# Side-chain swaps in a minibinder against a Virgibacillus winged helix protein

The starting design is a 71-residue minibinder directed at an ArnR1-like winged helix-turn-helix domain-containing protein from Virgibacillus. All structures and binding outcomes here are predictions, with no experimental measurements behind them.

Target sequence, possibly one domain of the protein: MKTGKEIKKQNNLNLIEVSILVNLRKHRGRLVTVDLISKNPEDQTLIHKYIDGLVKKEFVEKIGEDAYRLSVHGAKLELLQA

Starting binder: SPEEEIEAAFEYVRSVAERMLERGVPEEEVLEVAAELLRKGPGIGPELAYMLAAVILKDALVERAERERAQ

The binder rests on the target through helices 1 and 3. Its Ile6, Phe10, Leu52, Val55 and Ile56 cover a hydrophobic patch around target Leu15 and Ile16. The beginning of helix 3 and the preceding loop meet target Asp43, while farther along that helix, Asp59 and Val62 reach the target's N-terminus.

Each step makes one swap in the parent, meaning the best design so far, and is judged against it.

## Step 1: Arginine in place of Leu48

Binder Leu48, early in helix 3, lies against target Asp43 and Leu46 and makes a backbone hydrogen bond to that aspartate. Predicted binding is greatly reduced with arginine. The variant has no reliable placement, probably because a long, charged side chain fits poorly in a space suited to leucine.

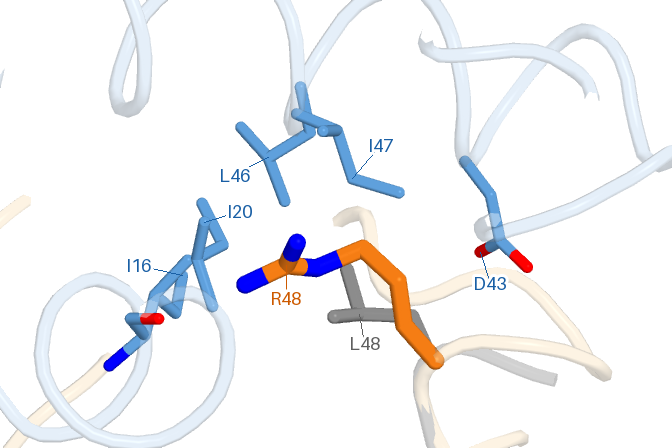
Arginine (orange) in place of Leu48 (gray), laid onto the parent's pose, with target Ile16, Ile20, Asp43, Leu46 and Ile47 in blue. Throughout, dashed lines are the polar contacts of just the one model drawn; the text goes by what most predictions agree on, which may be fewer bonds.

## Step 2: Phenylalanine in place of Glu3

In helix 1, binder Glu3 forms a salt bridge with target Lys49. The swap brings a predicted loss, and the binder's position becomes uncertain. Removing the bridge may contribute, but so may placing a bulky aromatic ring at a polar edge.

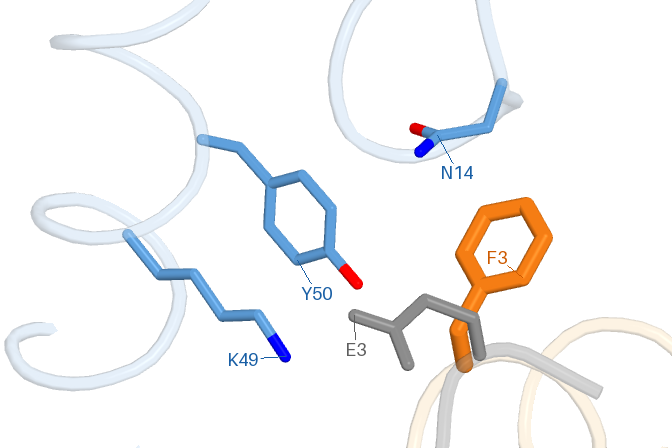
Phenylalanine in place of Glu3, with target Asn14, Lys49 and Tyr50.

## Step 3: Lysine in place of Phe10

The ring of binder Phe10, in helix 1, covers target Leu15 and Ile16. Lysine is strongly disfavored by the calculation, which yields no dependable complex. A flexible, charged chain is presumably a poor cover for these nonpolar residues.

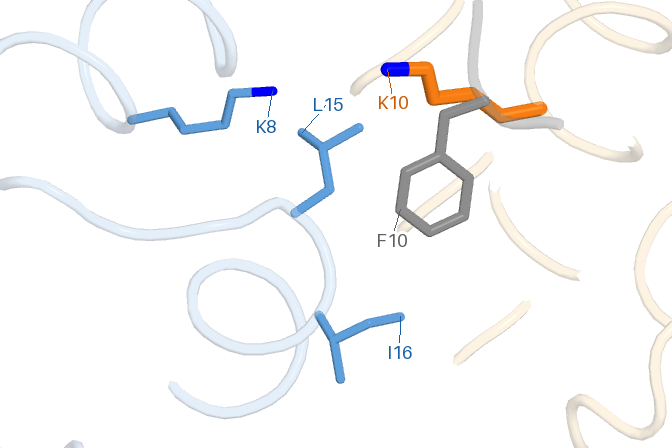
Lysine in place of Phe10, with target Lys8, Leu15 and Ile16.

## Step 4: Serine in place of Val62

Late in helix 3, binder Val62 rests on target Thr3. Serine is predicted to diminish binding. Its contacts cannot be assigned with confidence, but being smaller and polar, it likely offers the threonine less packing surface.

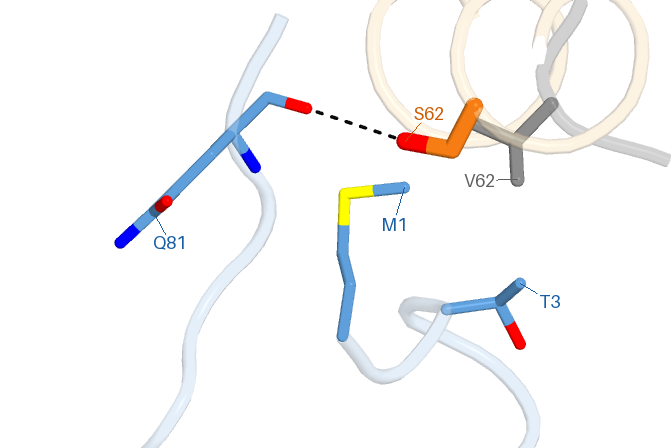
Serine in place of Val62, with target Met1, Thr3 and Gln81.

## Step 5: Alanine in place of Leu52

Binder Leu52 extends from helix 3 onto target Leu15 and Ile16. Predicted binding is reduced, and no clear docking emerges. Alanine suits a helix, but its methyl group probably falls short of the hydrophobic patch.

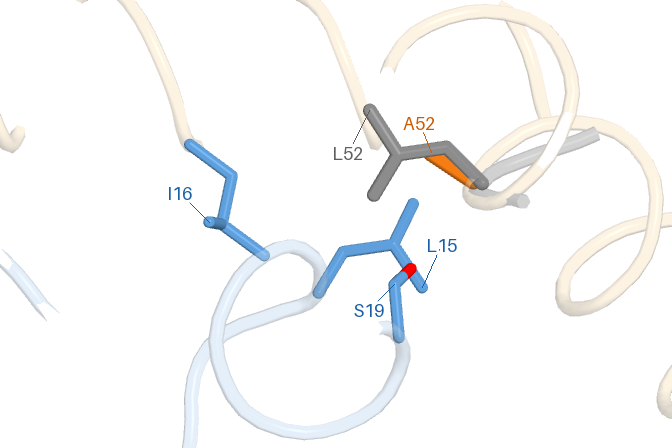
Alanine in place of Leu52, with target Leu15, Ile16 and Ser19.

## Step 6: Lysine in place of Leu48

This swap returns to the binder leucine seated against target Asp43 and Leu46. The result is a large predicted loss, with no trustworthy pose. Although lysine could in principle pair with the aspartate, the site seems to need leucine's compact, nonpolar shape more than an opposite charge.

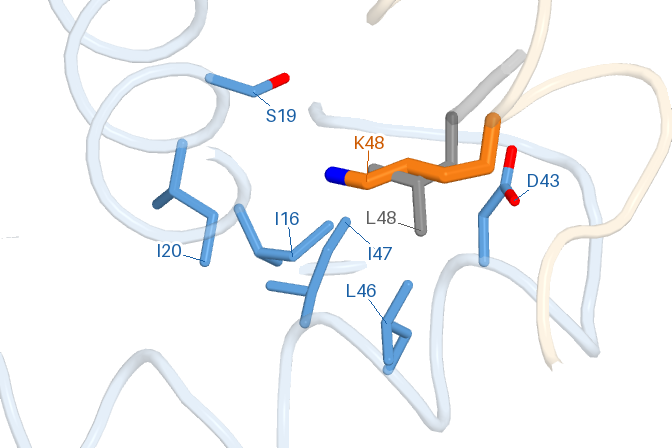
Lysine in place of Leu48, with target residues including Ile20, Asp43 and Leu46.

## Step 7: Isoleucine in place of Gly45

Binder Gly45, in the loop before helix 3, makes a backbone hydrogen bond to target Asp43. Isoleucine is predicted to be highly deleterious, and the complex is left unresolved. Glycine allows close approach and unusual backbone angles, either of which a beta-branched residue could prevent.

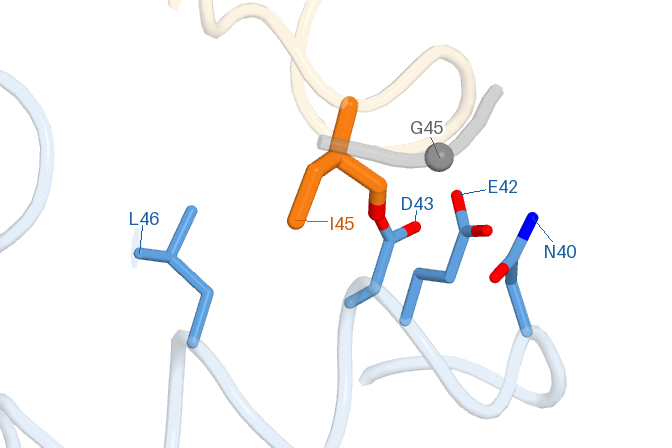
Isoleucine in place of Gly45, with target Asn40, Glu42, Asp43 and Leu46.

## Step 8: Threonine in place of Ile44

In the same loop, binder Ile44 only grazes target Asp43 and Leu46. Threonine is disfavored by the calculation, and its pose is uncertain. Such light contacts do not explain the result; isoleucine may help hold the binder's own loop in shape.

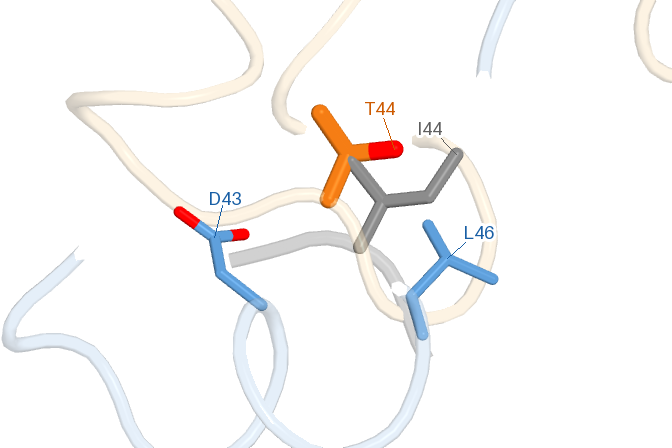
Threonine in place of Ile44, with target Asp43 and Leu46.

## Step 9: Aspartate in place of Glu47

Near the start of helix 3, binder Glu47 touches and hydrogen-bonds to target Ser38. Its backbone bonds to target Asp43, whose negative charge lies near its own. Predicted binding is improved, and this variant becomes the parent. Asp47 keeps the same contacts, including the like-charge pairing, so they do not explain the gain. Perhaps the shorter side chain gives up less freedom when it engages the serine.

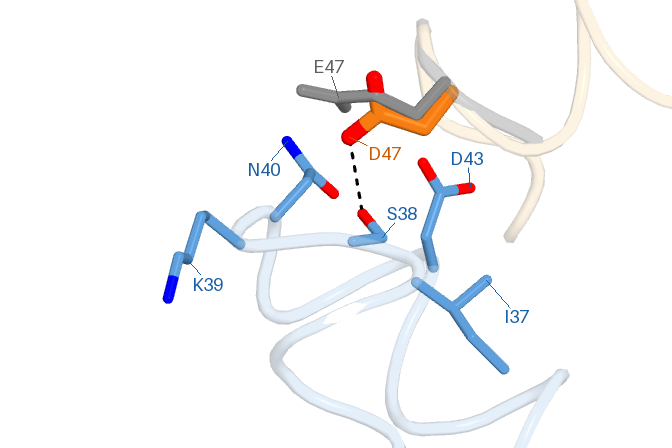
Aspartate in place of Glu47, with target residues including Ser38, Asn40 and Asp43.

## Step 10: Lysine in place of Glu3

In the new parent, binder Glu3 merely brushes target Asn14 and Tyr50. Reversing its charge is predicted to be neutral, so glutamate stays. Lys3 finds no lasting partner, while binder Ile56 picks up contact with target Leu15. A negative charge at position 3 appears dispensable in this parent.

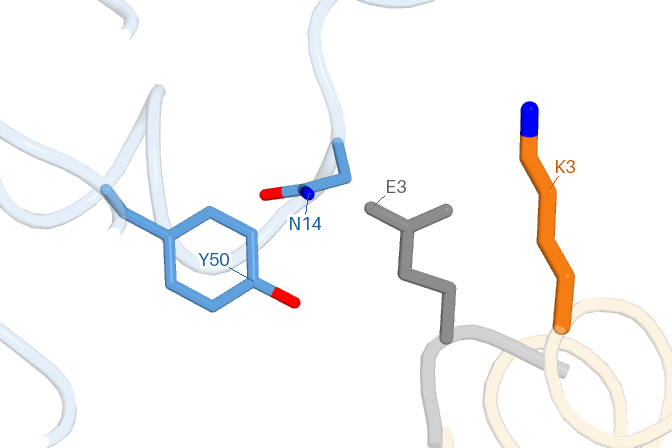
Lysine in place of Glu3, with target Asn14 and Tyr50.

## Step 11: Arginine in place of Leu52

Binder Leu52 now contacts target Ser19 as well as Leu15 and Ile16. Arginine is predicted to diminish binding sharply. No convincing arrangement is found, plausibly because its large, charged group would have to shed water against a mostly nonpolar surface.

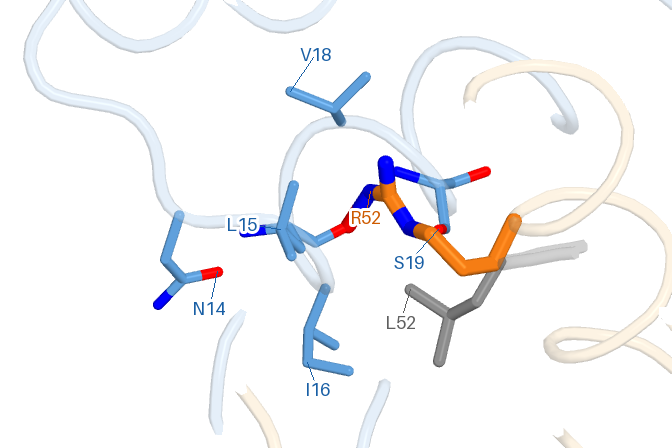
Arginine in place of Leu52, with target residues including Leu15, Ile16 and Ser19.

## Step 12: Glutamate in place of Leu52

Here an acid replaces the same binder leucine over target Leu15, Ile16 and Ser19. The predicted loss is large, and the binder cannot be placed reliably. Both charges bring larger setbacks than alanine does in the earlier parent, suggesting that burying charge adds a penalty beyond lost packing.

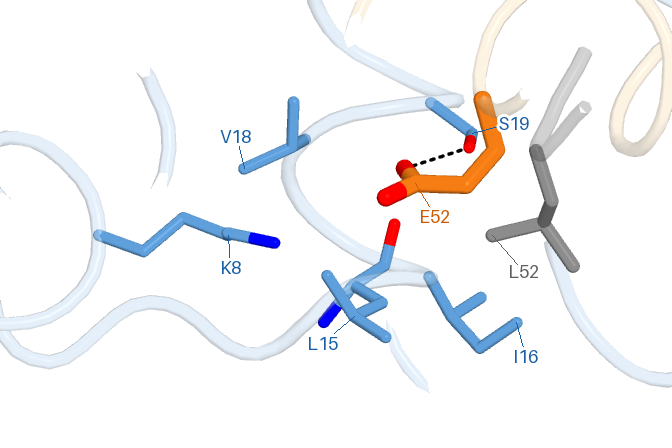
Glutamate in place of Leu52, with target residues including Lys8, Leu15, Ile16 and Ser19.

## Step 13: Arginine in place of Gly43

Binder loop residue Gly43 skims target Glu42, Asp43 and Leu46. Predicted binding is essentially unchanged, and the swap is not kept. Arg43 makes only glancing contact with target Leu46. Elsewhere, binder Leu48 gains target Ile47 and binder Val62 gains target Met1, while binder Leu52 loses target Ile16. This loop position seems to have room that position 45 lacks.

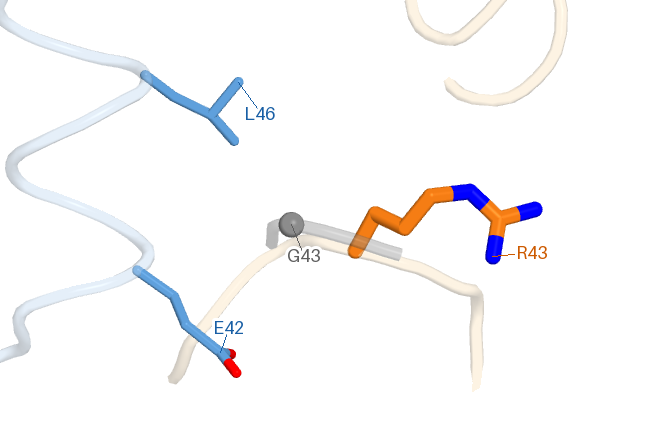
Arginine in place of Gly43, with target Glu42 and Leu46.

## Step 14: Phenylalanine in place of Leu48

Binder Leu48 still sits against target Asp43 and Leu46, with its backbone hydrogen bond intact. The calculation strongly disfavors phenylalanine and settles on no credible pose. Since a nonpolar ring fares poorly, as arginine and lysine do, the site probably selects for size and shape, and hydrophobicity alone is not enough.

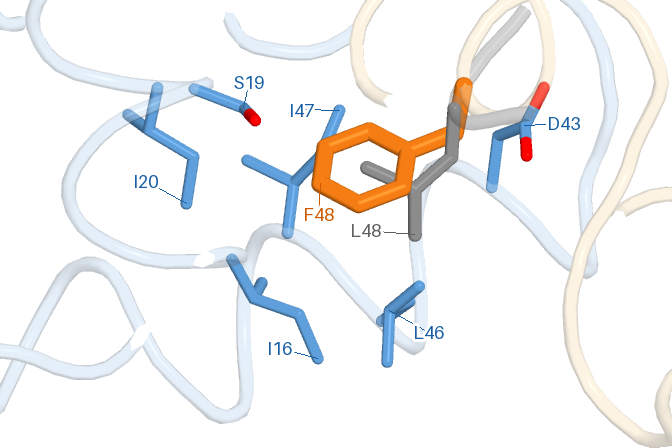
Phenylalanine in place of Leu48, with target residues including Ile16, Ile20, Asp43 and Leu46.

## Step 15: Alanine in place of Arg67

Binder Arg67, near the end of helix 3, has no persistent contact with the target. The swap is predicted to be neutral and is not carried forward. Alanine makes no steady contact either, as expected for a position outside the interface.

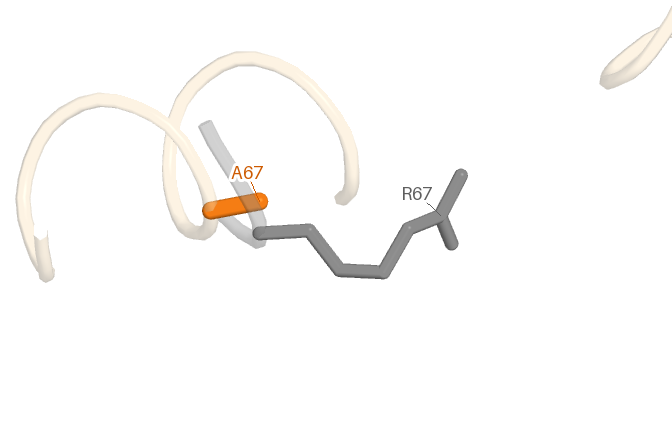
Alanine in place of Arg67, with no target residue close enough to draw.

## Step 16: Aspartate in place of Arg14

On helix 1, binder Arg14 holds its positive charge near target Lys5. Aspartate is predicted to boost binding and joins Asp47 in the parent. Asp14 forms a salt bridge with that lysine, as does binder Glu63, and binder Glu7 comes to rest on target Leu15. Turning repulsion into attraction is the likely benefit.

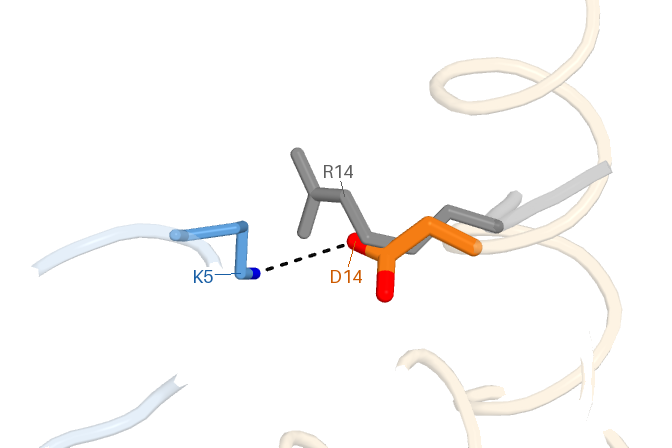
Aspartate in place of Arg14, with target Lys5.

## Step 17: Arginine in place of Ile6

Binder Ile6, in helix 1, leans on target Ile16. The swap gives a large predicted gain and is kept. Arg6 lies against target Leu46, although its charge is near target Lys49. Binder Phe10 gains contact with target Ile16, and binder Val55 and Ile56 with target Leu15. Meanwhile, binder Glu3 loses a hydrogen bond to target Tyr50, and binder Glu7 loses both its salt bridge with target Lys8 and its contact with target Leu15.

Arginine's long hydrocarbon stem can pack while its tip stays in water. That reach, with closer seating on the hydrophobic patch, may outweigh the nearby like charge and the lost polar bonds.

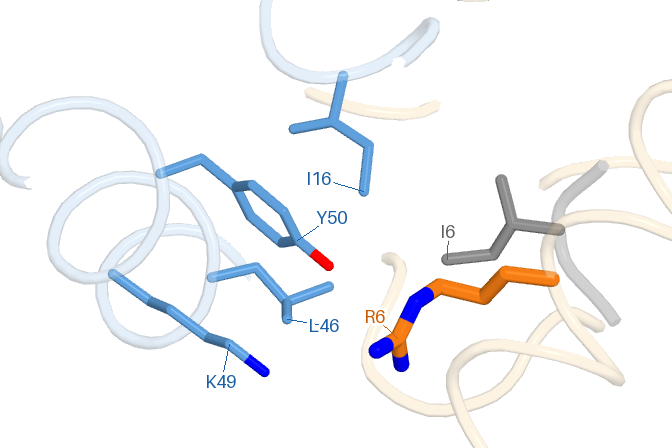
Arginine in place of Ile6, with target Ile16, Leu46, Lys49 and Tyr50.

## The design with Arg6, Asp14 and Asp47

The best design overall carries arginine in place of Ile6, aspartate in place of Arg14 and aspartate in place of Glu47. Its predicted binding is greatly improved over the start, and its interface is modelled with confidence.

Final binder: SPEEEREAAFEYVDSVAERMLERGVPEEEVLEVAAELLRKGPGIGPDLAYMLAAVILKDALVERAERERAQ

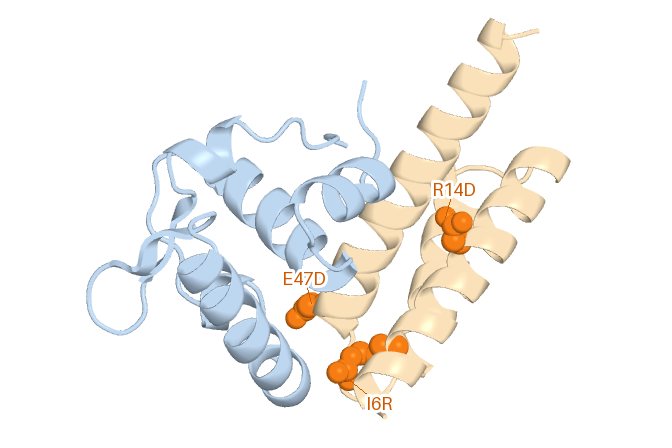
The whole final complex, with the target pale blue, the binder pale orange and the side chains that differ from the start as orange spheres.

## What this target wants from a binder

The predictions favor a hydrophobic center over target Leu15 and Ile16, supplied by binder Phe10 and Leu52, with binder Leu48 fitted against target Asp43 and Leu46. Binder Met51, Val55 and Ile56 extend this surface in the model, though no swap tests them. Beside it, the favored binder residues are glycine at 45, isoleucine at 44 and the shorter acid at 47, facing target Ser38.

Toward the edges, the calculations prefer an acid at binder position 14 opposite target Lys5, arginine at 6 reaching target Leu46, and valine over serine at 62 against target Thr3. Binder positions 43 and 67 tolerate the swaps tried, and position 3 accepts either charge, though phenylalanine is disfavored there.

The predictions argue against charge at binder positions 10, 48 and 52, bulkier residues at 45 and 48, and trimming Leu52 to alanine.